Mutating an antibody Fv against a Cro protein

The starting design is an antibody Fv that sits against a helical face of the Cro protein from Ruthgordonvirinae, mostly through its heavy-chain loops. Residues are numbered sequentially along each chain.

Target (possibly one domain of the protein): MQHGKPAILRVNQDAVRQGMKRKRIPNFDVLAERLSVSRATIYRTVTGSDTPNPAVLAGLHLWLGIPWTRLLVAEDPNVDTASERLAS

Starting design: VH: QVQLVQSGAEVKETGESLNISCKVSGNKFTGYFFSWVRQMPGNGLEWMGRIFPGFGDANYRPSFQGHVTISADKSTSTAYLQWRSLKASDTAMYYCARSELVKTGNGHLGFNKAIWGQGTMVTVSS VL: EIVMTQSPLTLPVTPGAPASISCRSSQSLLSSNDGESLDWYLQKPGQSPQLLIYLVSKRSSGVPDRFSGSGSGTDFTLKISRVEAEDVGVYYCMQDLKIIDFGQGTRLEIK

Modelled complex:
């Protein structure tokens, strides 16, 4: 009777990369300053180990001009898990 | 496990260019920050800059901005430290290091540098 | 940039005795969203630096529990409860708020 795991919200890394290029944001250090969050919070949100930070998502949408439909990816955790996470 | 293997020792003259490398074993290159750290003979450690491969340019300590170039090649899992024109004061040991995301029990985030390369000795004669 | 000042710069210790190394930052390392990114590294003679302590007080994997870190804000301490011969080397504190800064190093010696 156990339900599967709920859907996981992830960030589209290519969308972030392209938004940074369009806005001439040269690296994560500058992105963190632009979004008023830490480098670690940007890293965690973009690399996808946990639920994305809402302030980061809002900042990426508002200030990098990334449409929600390009920024957000829904993952189905009930399908086979891919490789291990990048930051373990 | 994960190893950072640096290119071999270099003996150069002032004014020459140089490119030294830091190769990461396995699939552990993308998704991490890599730093370069200088250690001049008989001296302490000095951070030069870092790069997050695939997400833009390196970020530098201001004193190194414009003097060195930090880059990465995802296809070979290799980070680079480059000089266009070496100075005698560039004589040093150079380390690369990979940052690890870490957190407290309270969920506060930070980075540490648990994985280091073996070092590359660069000697620059005038 | 944050100036990281270590004390003492040279620390001769009798085997089995405790040792204490101080690290003071020129500004607070406290952050509203992050842990305090203050690490301790040991560089043994002829070797690369190795991580001992991260986030002020967390021991890295494989580091003996005779090593401990403490502190907050601007004042941090590394303690070794009983120094062993293998502990010889240079100890560095390091901060990583934005630009990484190392302390100048403390050379631990057996006397």
């Amino acid at each position: 009777m156990q339900h599967g795991k709920p859907a996981i919200l992830r960030v589209n890394q290519d969308a972030v990369r392209q938004g940074m290029k369009r806005k001439r944001i040269p690296n994560f250090d500058v992105l963190a300053e632009r979004l008023s969050v830490s480098r670690a919070t940007i890293y965690r949100t973009v690399t996808g180990s946990d639920t994305p930070n809402p302030a980061v998502l809002a900042g990426l949408h508002l200030w990098l001009g990334i449409p929600w439909t390009r920024l957000l990816v829904a993952e189905d955790p009930n399908v086979d898990t891919a490789s291990e996470r990048l930051a373990s | 496990q994960v190893q950072l293997v640096q290119s071999g020792a270099e003996v150069k003259e002032t004014g020459e260019s140089l490119n030294i490398s830091c190769k990461v074993s396995g699939n552990k290159f993308t998704g991490y920050f890599f730093s370069w750290v200088r250690q001049m003979p008989g001296n302490g450690l000095e951070w030069m800059g870092r790069i997050f491969p695939g997400f833009g340019d390196a970020n530098y300590r201001p004193s190194f901005q414009g003097h060195v170039t930090i880059s990465a090649d995802k296809s070979t899992s290799t980070a680079y430290l480059q000089w266009r024109s070496l100075k005698a004061s560039d004589t040093a040991m150079y380390y690369c290091a990979r940052s690890e995301l870490v957190k407290t029990g309270n969920g506060h985030l930070g980075f540490n540098k648990a994985i280091w390369g073996q070092g590359t000795m660069v000697t620059v004669s005038s | 940039e944050i100036v990281m000042t270590q004390s003492p710069l040279t620390l001769p210790v009798t085997p089995g005795a405790p040792a204490s190394i101080s690290c003071r930052s020129s500004q607070s390392l406290l952050s509203s969203n992050d842990g305090e990114s203050l690490d301790w590294y040991l560089q043994k003679p002829g070797q690369s630096p190795q991580l001992l302590i991260y986030l002020v007080s967390k021991r890295s994997s494989g580091v003996p529990d005779r090593f401990s870190g403490s502190g907050s804000g601007t004042d941090f301490t590394l303690k070794i409860s009983r120094v062993e011969a293998e502990d010889v080397g240079v100890y560095y504190c390091m901060q990583d708020l934005k630009i990484i800064d190392f302390g100048q190093g403390t050379r631990l010696e057996i006397k």

Every structure here is computed, and each statement about binding rests on a prediction for the interface, not a measurement.

Heavy F33, F52, F55 and F111 spread over a patch that includes target F28, A40 and Y43. Heavy CDR-H2 also follows the target loop at P26 and N27. Salt bridges join heavy R50 to target D29, light D96 to target R39, and light K98 to target E33. Each step mutates the running best, initially this design.

The first step combines heavy D57I with light D96E and K98P, and is predicted to weaken binding sharply. The variant has no reliable placement, so only the old contacts can guide us. Heavy D57 hydrogen-bonds through its backbone to target P26 and N27, and both light residues form salt bridges. Proline removes one partner's charge and glutamate lengthens the other, so either could matter.

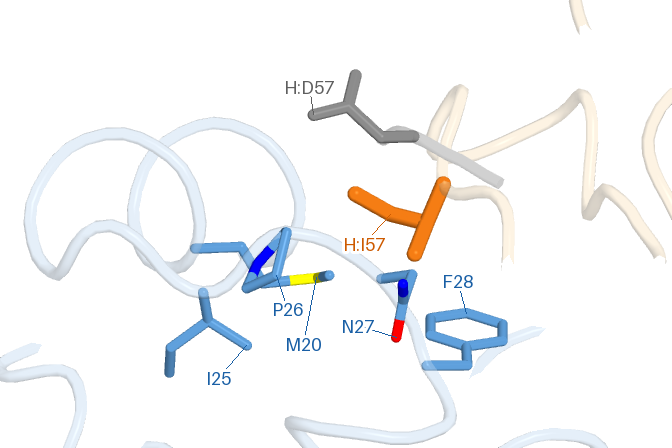
Heavy D57I, laid onto the earlier pose near target P26, N27 and F28, with the old side chain gray, the new one orange and target residues blue. In every panel, a dashed line is a polar contact in that particular model; some don't hold up in repeat predictions, and the text doesn't count them.

Heavy D57N with F111S is also predicted to weaken binding greatly, leaving the docking uncertain. Heavy F111 rests against target R39, A40 and Y43. Serine cannot cover that surface, a plausible cause, though the charge lost at heavy 57 is not tested separately.

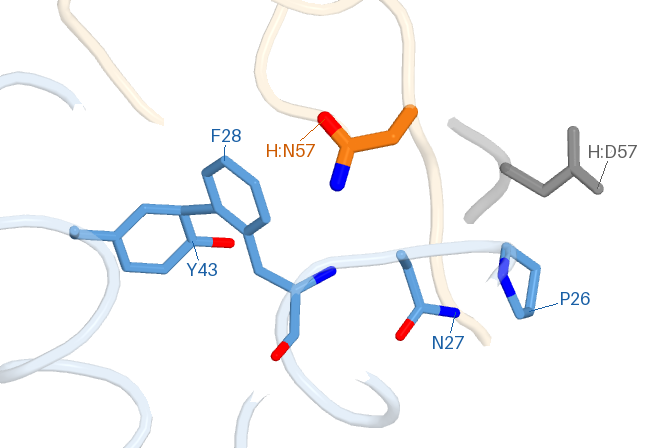
Heavy D57N with target P26, N27, F28 and Y43.

Next come heavy F33S and F55I with light L97W, predicted to weaken binding severely. No dependable pose emerges. Heavy F33 lies on target F28, R39 and Y43, while heavy F55 reaches target V16, M20 and V46, among others. Losing both rings probably strips away much packing, and tryptophan adds bulk where light L97 only grazes target R39.

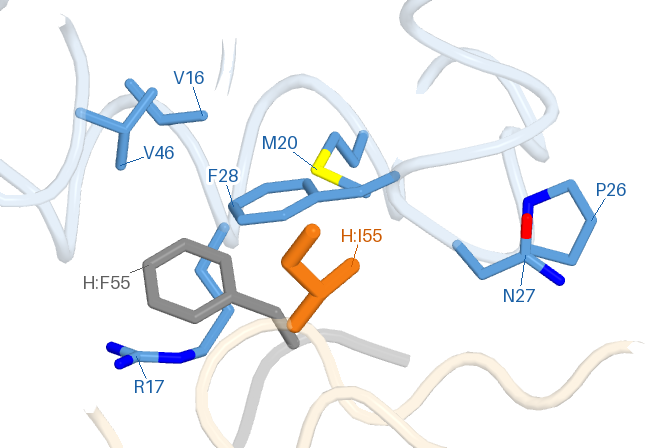
Heavy F55I, laid onto the earlier pose near target V16, R17, F28 and V46.

Heavy F52L, G56D and S99E together are predicted to strengthen binding, and become the running best. Heavy L52 keeps the ring's contacts with target F28 and Y43 but gives up T47. Heavy D56, replacing a glycine that scarcely meets the target, lies against target N27 and hydrogen-bonds to the F28 backbone. Heavy E99 forms a salt bridge with target R39, where serine had no lasting contact. An acid suits that arginine, especially with positive heavy R50 close by, but the three mutations share the credit.

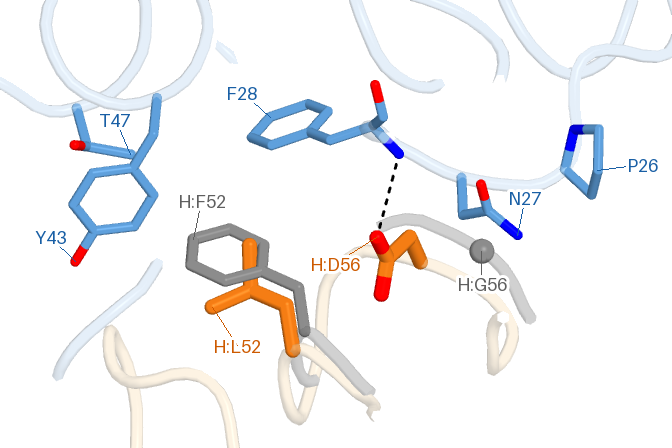
Heavy F52L and G56D with target N27, F28, Y43 and T47.

A step with heavy T30S, F33Y and E99S is predicted to weaken binding markedly, and the complex cannot be placed with confidence. Reverting heavy 99 removes the new bridge to target R39. Tyrosine adds a hydroxyl to a ring lying among target F28, R39 and Y43, and serine trims heavy T30, which touches target L86. Any of these could contribute.

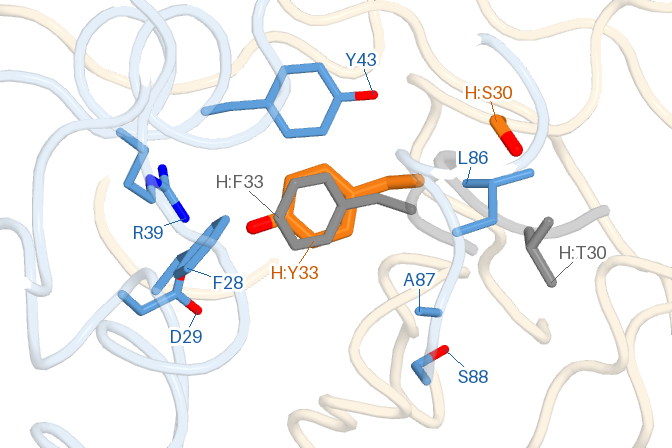
Heavy F33Y and T30S with target F28, R39, Y43 and L86.

Heavy T30Y, Y32R and F55L are likewise predicted to weaken binding greatly, without a trustworthy pose. Leucine stays hydrophobic but may not span target V16, R17, F28 and V46 as the ring does. The step also enlarges the residue beside target L86 and puts a charge where heavy Y32 brushes target Y43.

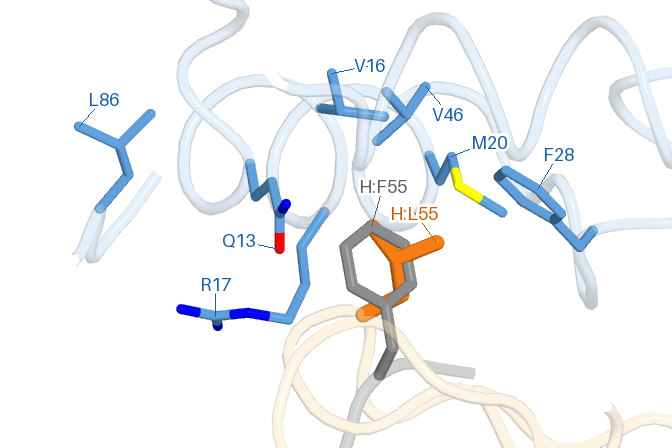
Heavy F55L with target V16, R17, F28 and V46.

With heavy T30L, R50L and N59A, the prediction is again far weaker binding and no settled pose. Heavy R50 and N59 hold target D29 through a salt bridge and a hydrogen bond, and neither replacement can do so. Any relief of repulsion between heavy R50 and target R39 seems insufficient, though the change beside target L86 clouds the reading.

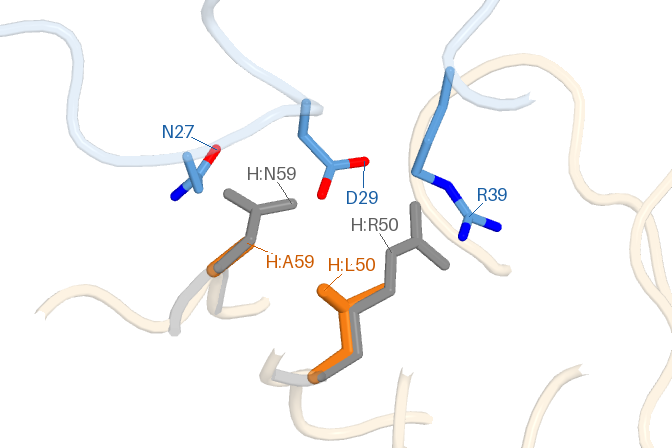
Heavy N59A and R50L, laid onto the earlier pose near target N27, D29 and R39.

Pairing heavy L109Q with light S32A is predicted to strengthen binding, giving a new running best. Leucine lay against target A40 and R44. Glutamine keeps the A40 contact and hydrogen-bonds to target T41 and R44, which suggests this edge suits a polar tip. Heavy K103 gains a salt bridge to target D50, while heavy L101 leaves target A40 and light D34 loses a bond to target T41. Light 32 has no regular contact in either form, though an indirect effect is possible.

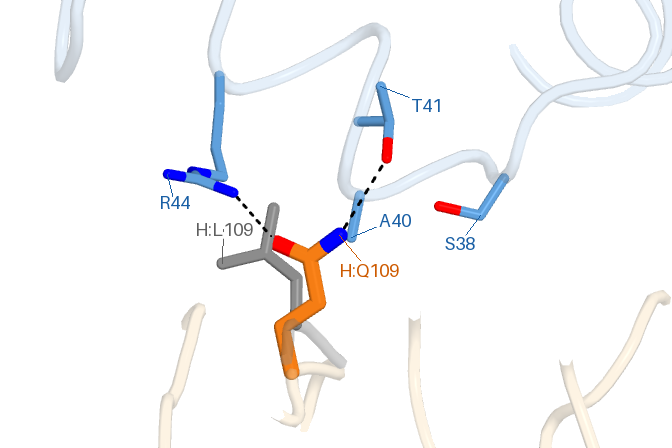
Heavy L109Q with target S38, A40, T41 and R44.

Heavy G31N and D57S with light I99L are predicted to strengthen binding further, and are carried forward. Heavy N31 retains the backbone hydrogen bond to target Y43 and adds a side chain against T47. Heavy S57 trades contact with target P26 for N27, and light L99 just reaches target D29. Heavy D56 loses its hold on target N27 and F28, while heavy F55 picks up target M20. Added packing may explain the gain, and heavy 57 evidently need not be acidic.

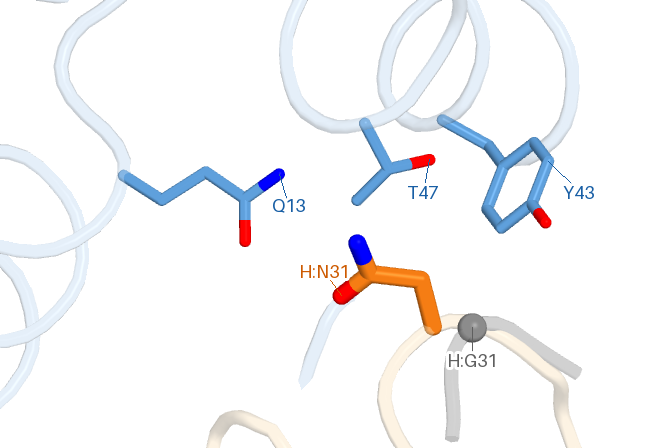
Heavy G31N with target Q13, Y43 and T47.

The next step, heavy N59L with K103P, is predicted to weaken binding substantially. Leucine still touches target N27 and D29 but cannot hydrogen-bond to them as asparagine does. Proline drops the bridge to target D50 and may reshape CDR-H3, since heavy Q109 also loses target A40 and T41.

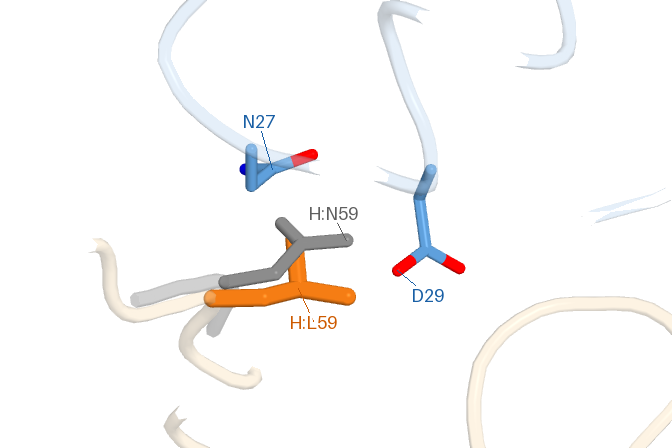
Heavy N59L with target N27 and D29.

Heavy N31R and A58I with light L99S leave predicted binding about unchanged, so the running best stands. Both heavy positions keep their backbone bonds, to target Y43 and N27 respectively, as befits contacts that need no particular side chain. Heavy R31 exchanges packing on target T47 for a bond to its backbone, and light 99 loses only a marginal touch on target D29.

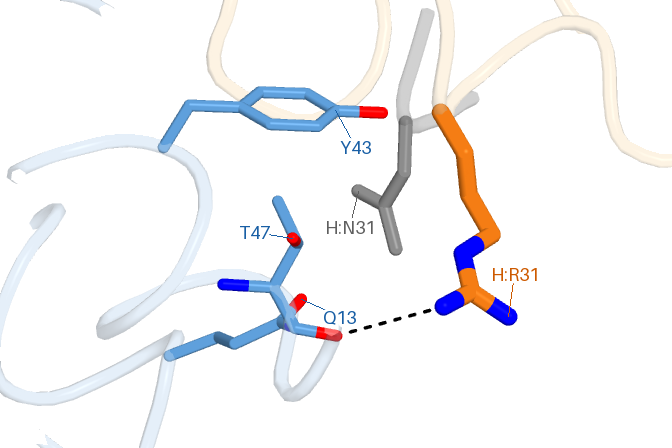
Heavy N31R with target Q13, Y43 and T47.

Combining heavy N31L and F111I with light D34N is predicted to weaken binding drastically, and no convincing pose remains. Like serine earlier, isoleucine may fail to replace the flat ring over target R39, A40 and Y43. Yet the residue against target T47 also changes, and light 34, which hydrogen-bonds to target S38, loses its charge.

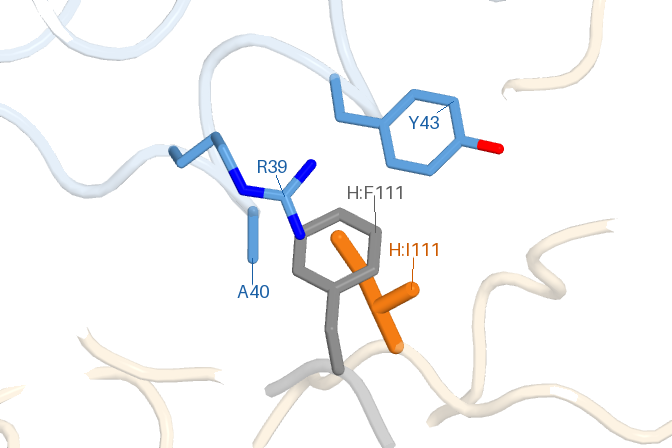
Heavy F111I with target R39, A40 and Y43.

Heavy A58I with K103I is predicted to strengthen binding, and this pair joins the running best. Lysine bridged to target D50 but sat near the like charge of R44, whereas isoleucine lies against that arginine without repulsion. Heavy I58 adds a backbone bond to target P26, heavy D56 bridges to target R17, and heavy S57 bonds to the target F28 backbone, though heavy F55 loses target R17 and M20. Heavy A58I appeared earlier in a neutral step, which hints that K103I matters without isolating it. Removing the charge is no guarantee, since proline did that too.

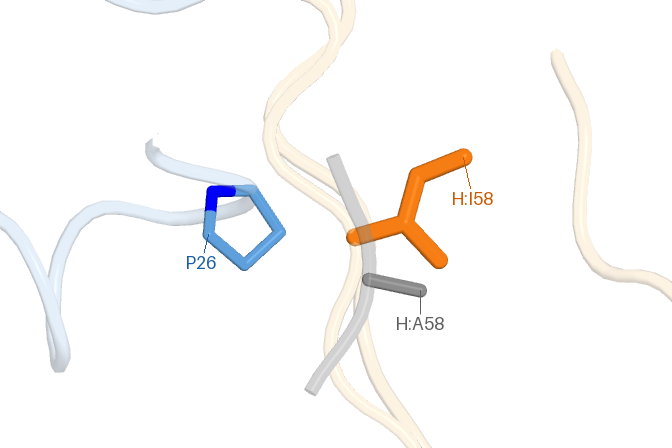
Heavy A58I with target P26.

Heavy K28N with light N33D is predicted to weaken binding steeply. Light D33 gains hydrogen bonds to target T41 and the S38 backbone, where asparagine had no stable contact, and heavy 28 stays out of the interface. Elsewhere, heavy L52 leaves target Y43 and heavy D56 loses its bridge to target R17, which may outweigh the new bonds.

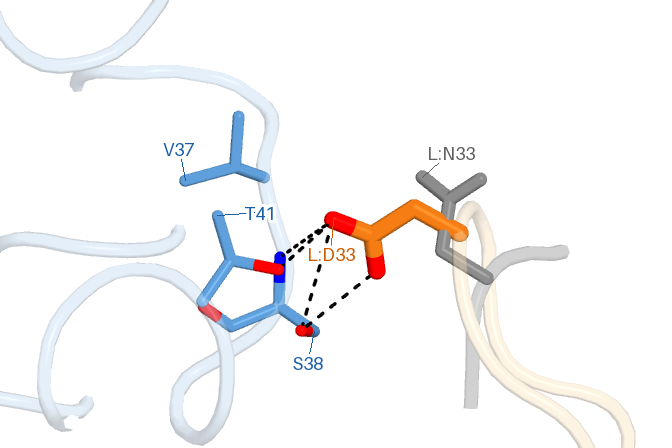
Light N33D with target V37, S38 and T41.

When light N33D accompanies heavy F34Y, binding is again predicted to weaken greatly. The pose shifts, bringing light D33 against target R22, and heavy S57 stops resting on target F28. Heavy 34 has no sustained target contact either way, so any effect from it is probably indirect.

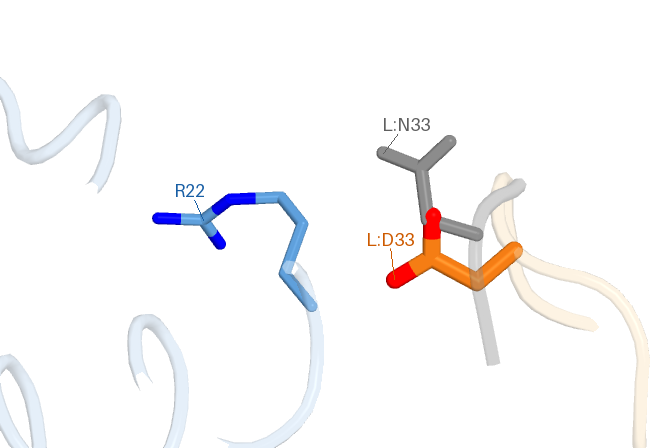
Light N33D with target R22, the old binder laid onto the new pose.

Heavy K113L with light S31D and N33D makes essentially no difference to predicted binding, and is not kept. Light D33 lies along target V37 and S38, bonding to T41 and the S38 backbone. Light D31 skims target S38, and heavy 113 remains out of contact. Heavy Q109 loses a bond to target S38, so the gains may simply be an exchange.

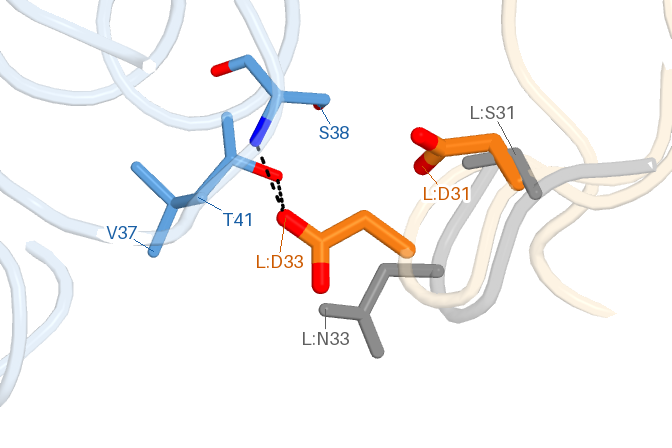
Light N33D and S31D with target V37, S38 and T41.

Heavy V102F with light N33D is predicted to weaken binding. Neither position holds a contact before or after, so the contacts do not explain this result.

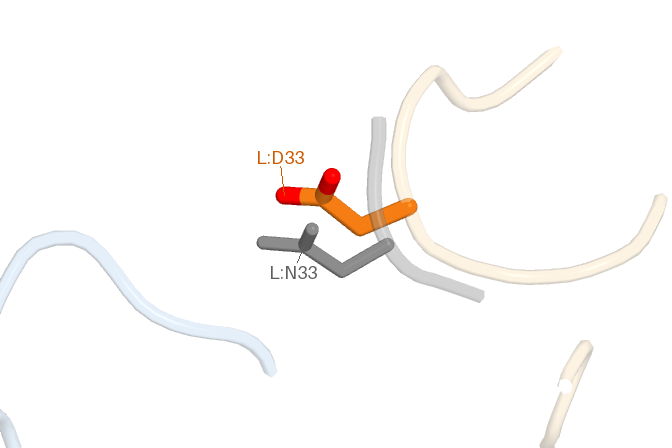
Light N33D, with no target residue close enough to draw.

For heavy D56Q with S57L, much weaker binding is predicted. Glutamine hardly reaches target R17, ending the salt bridge. Leucine still lies on target N27 and F28 but loses serine's bond to the F28 backbone. Heavy I58 also loses its backbone bonds to target P26 and N27, suggesting that the loop has been displaced.

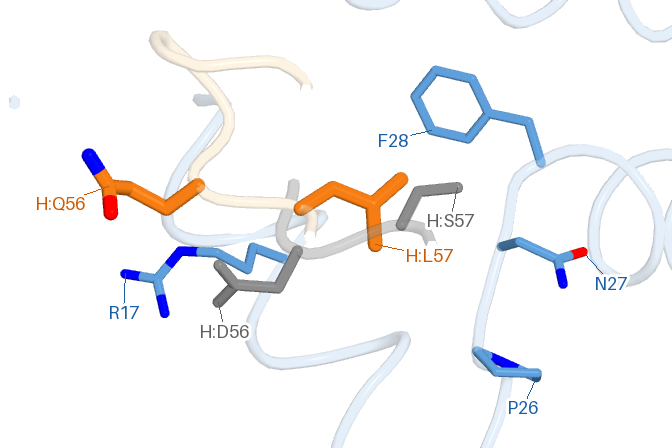
Heavy S57L and D56Q with target R17, P26, N27 and F28.

The overall best is the design reached with heavy A58I and K103I. It also carries heavy G31N, F52L, G56D, D57S, S99E and L109Q, and light S32A and I99L. Its interface is modelled confidently, and it is predicted to bind far more strongly than the start.

Final design: VH: QVQLVQSGAEVKETGESLNISCKVSGNKFTNYFFSWVRQMPGNGLEWMGRILPGFDSINYRPSFQGHVTISADKSTSTAYLQWRSLKASDTAMYYCAREELVITGNGHQGFNKAIWGQGTMVTVSS VL: EIVMTQSPLTLPVTPGAPASISCRSSQSLLSANDGESLDWYLQKPGQSPQLLIYLVSKRSSGVPDRFSGSGSGTDFTLKISRVEAEDVGVYYCMQDLKLIDFGQGTRLEIK

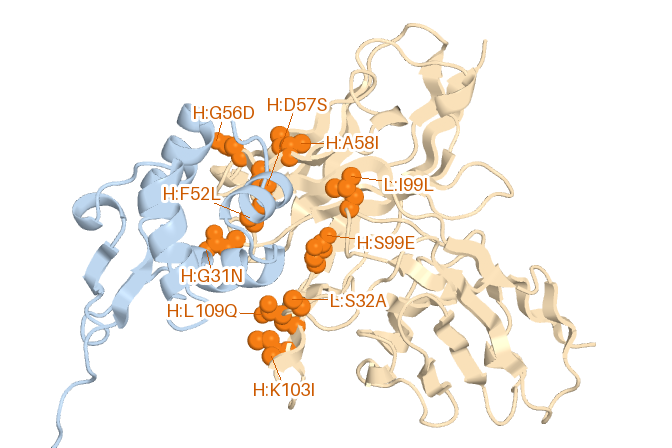
The whole final complex, with the target pale blue, the binder pale orange and side chains that differ from the start as orange spheres.

Because mutations always come in groups, the preferences of single positions remain inferences. The predictions favor phenylalanine at heavy 33, 55 and 111, covering the surface around target F28, A40 and Y43, with leucine sufficient at heavy 52. They favor acids at heavy 99 and light 96 for target R39, and at heavy 56 for target R17. Target D29 suits heavy R50 and N59, while the target's P26 to F28 stretch suits backbone pairing with heavy 58 and a small serine at heavy 57. Near target R44, they favor neutral side chains: hydrogen-bonding glutamine at heavy 109 and hydrophobic isoleucine at heavy 103.

The predictions argue against replacing those three rings, removing the polar partners of target D29, or placing a bulky hydrophobe at heavy 57 or proline at heavy 103. They also give no reason to put aspartate at light 33, which never appears in an improved design, even when it makes new hydrogen bonds.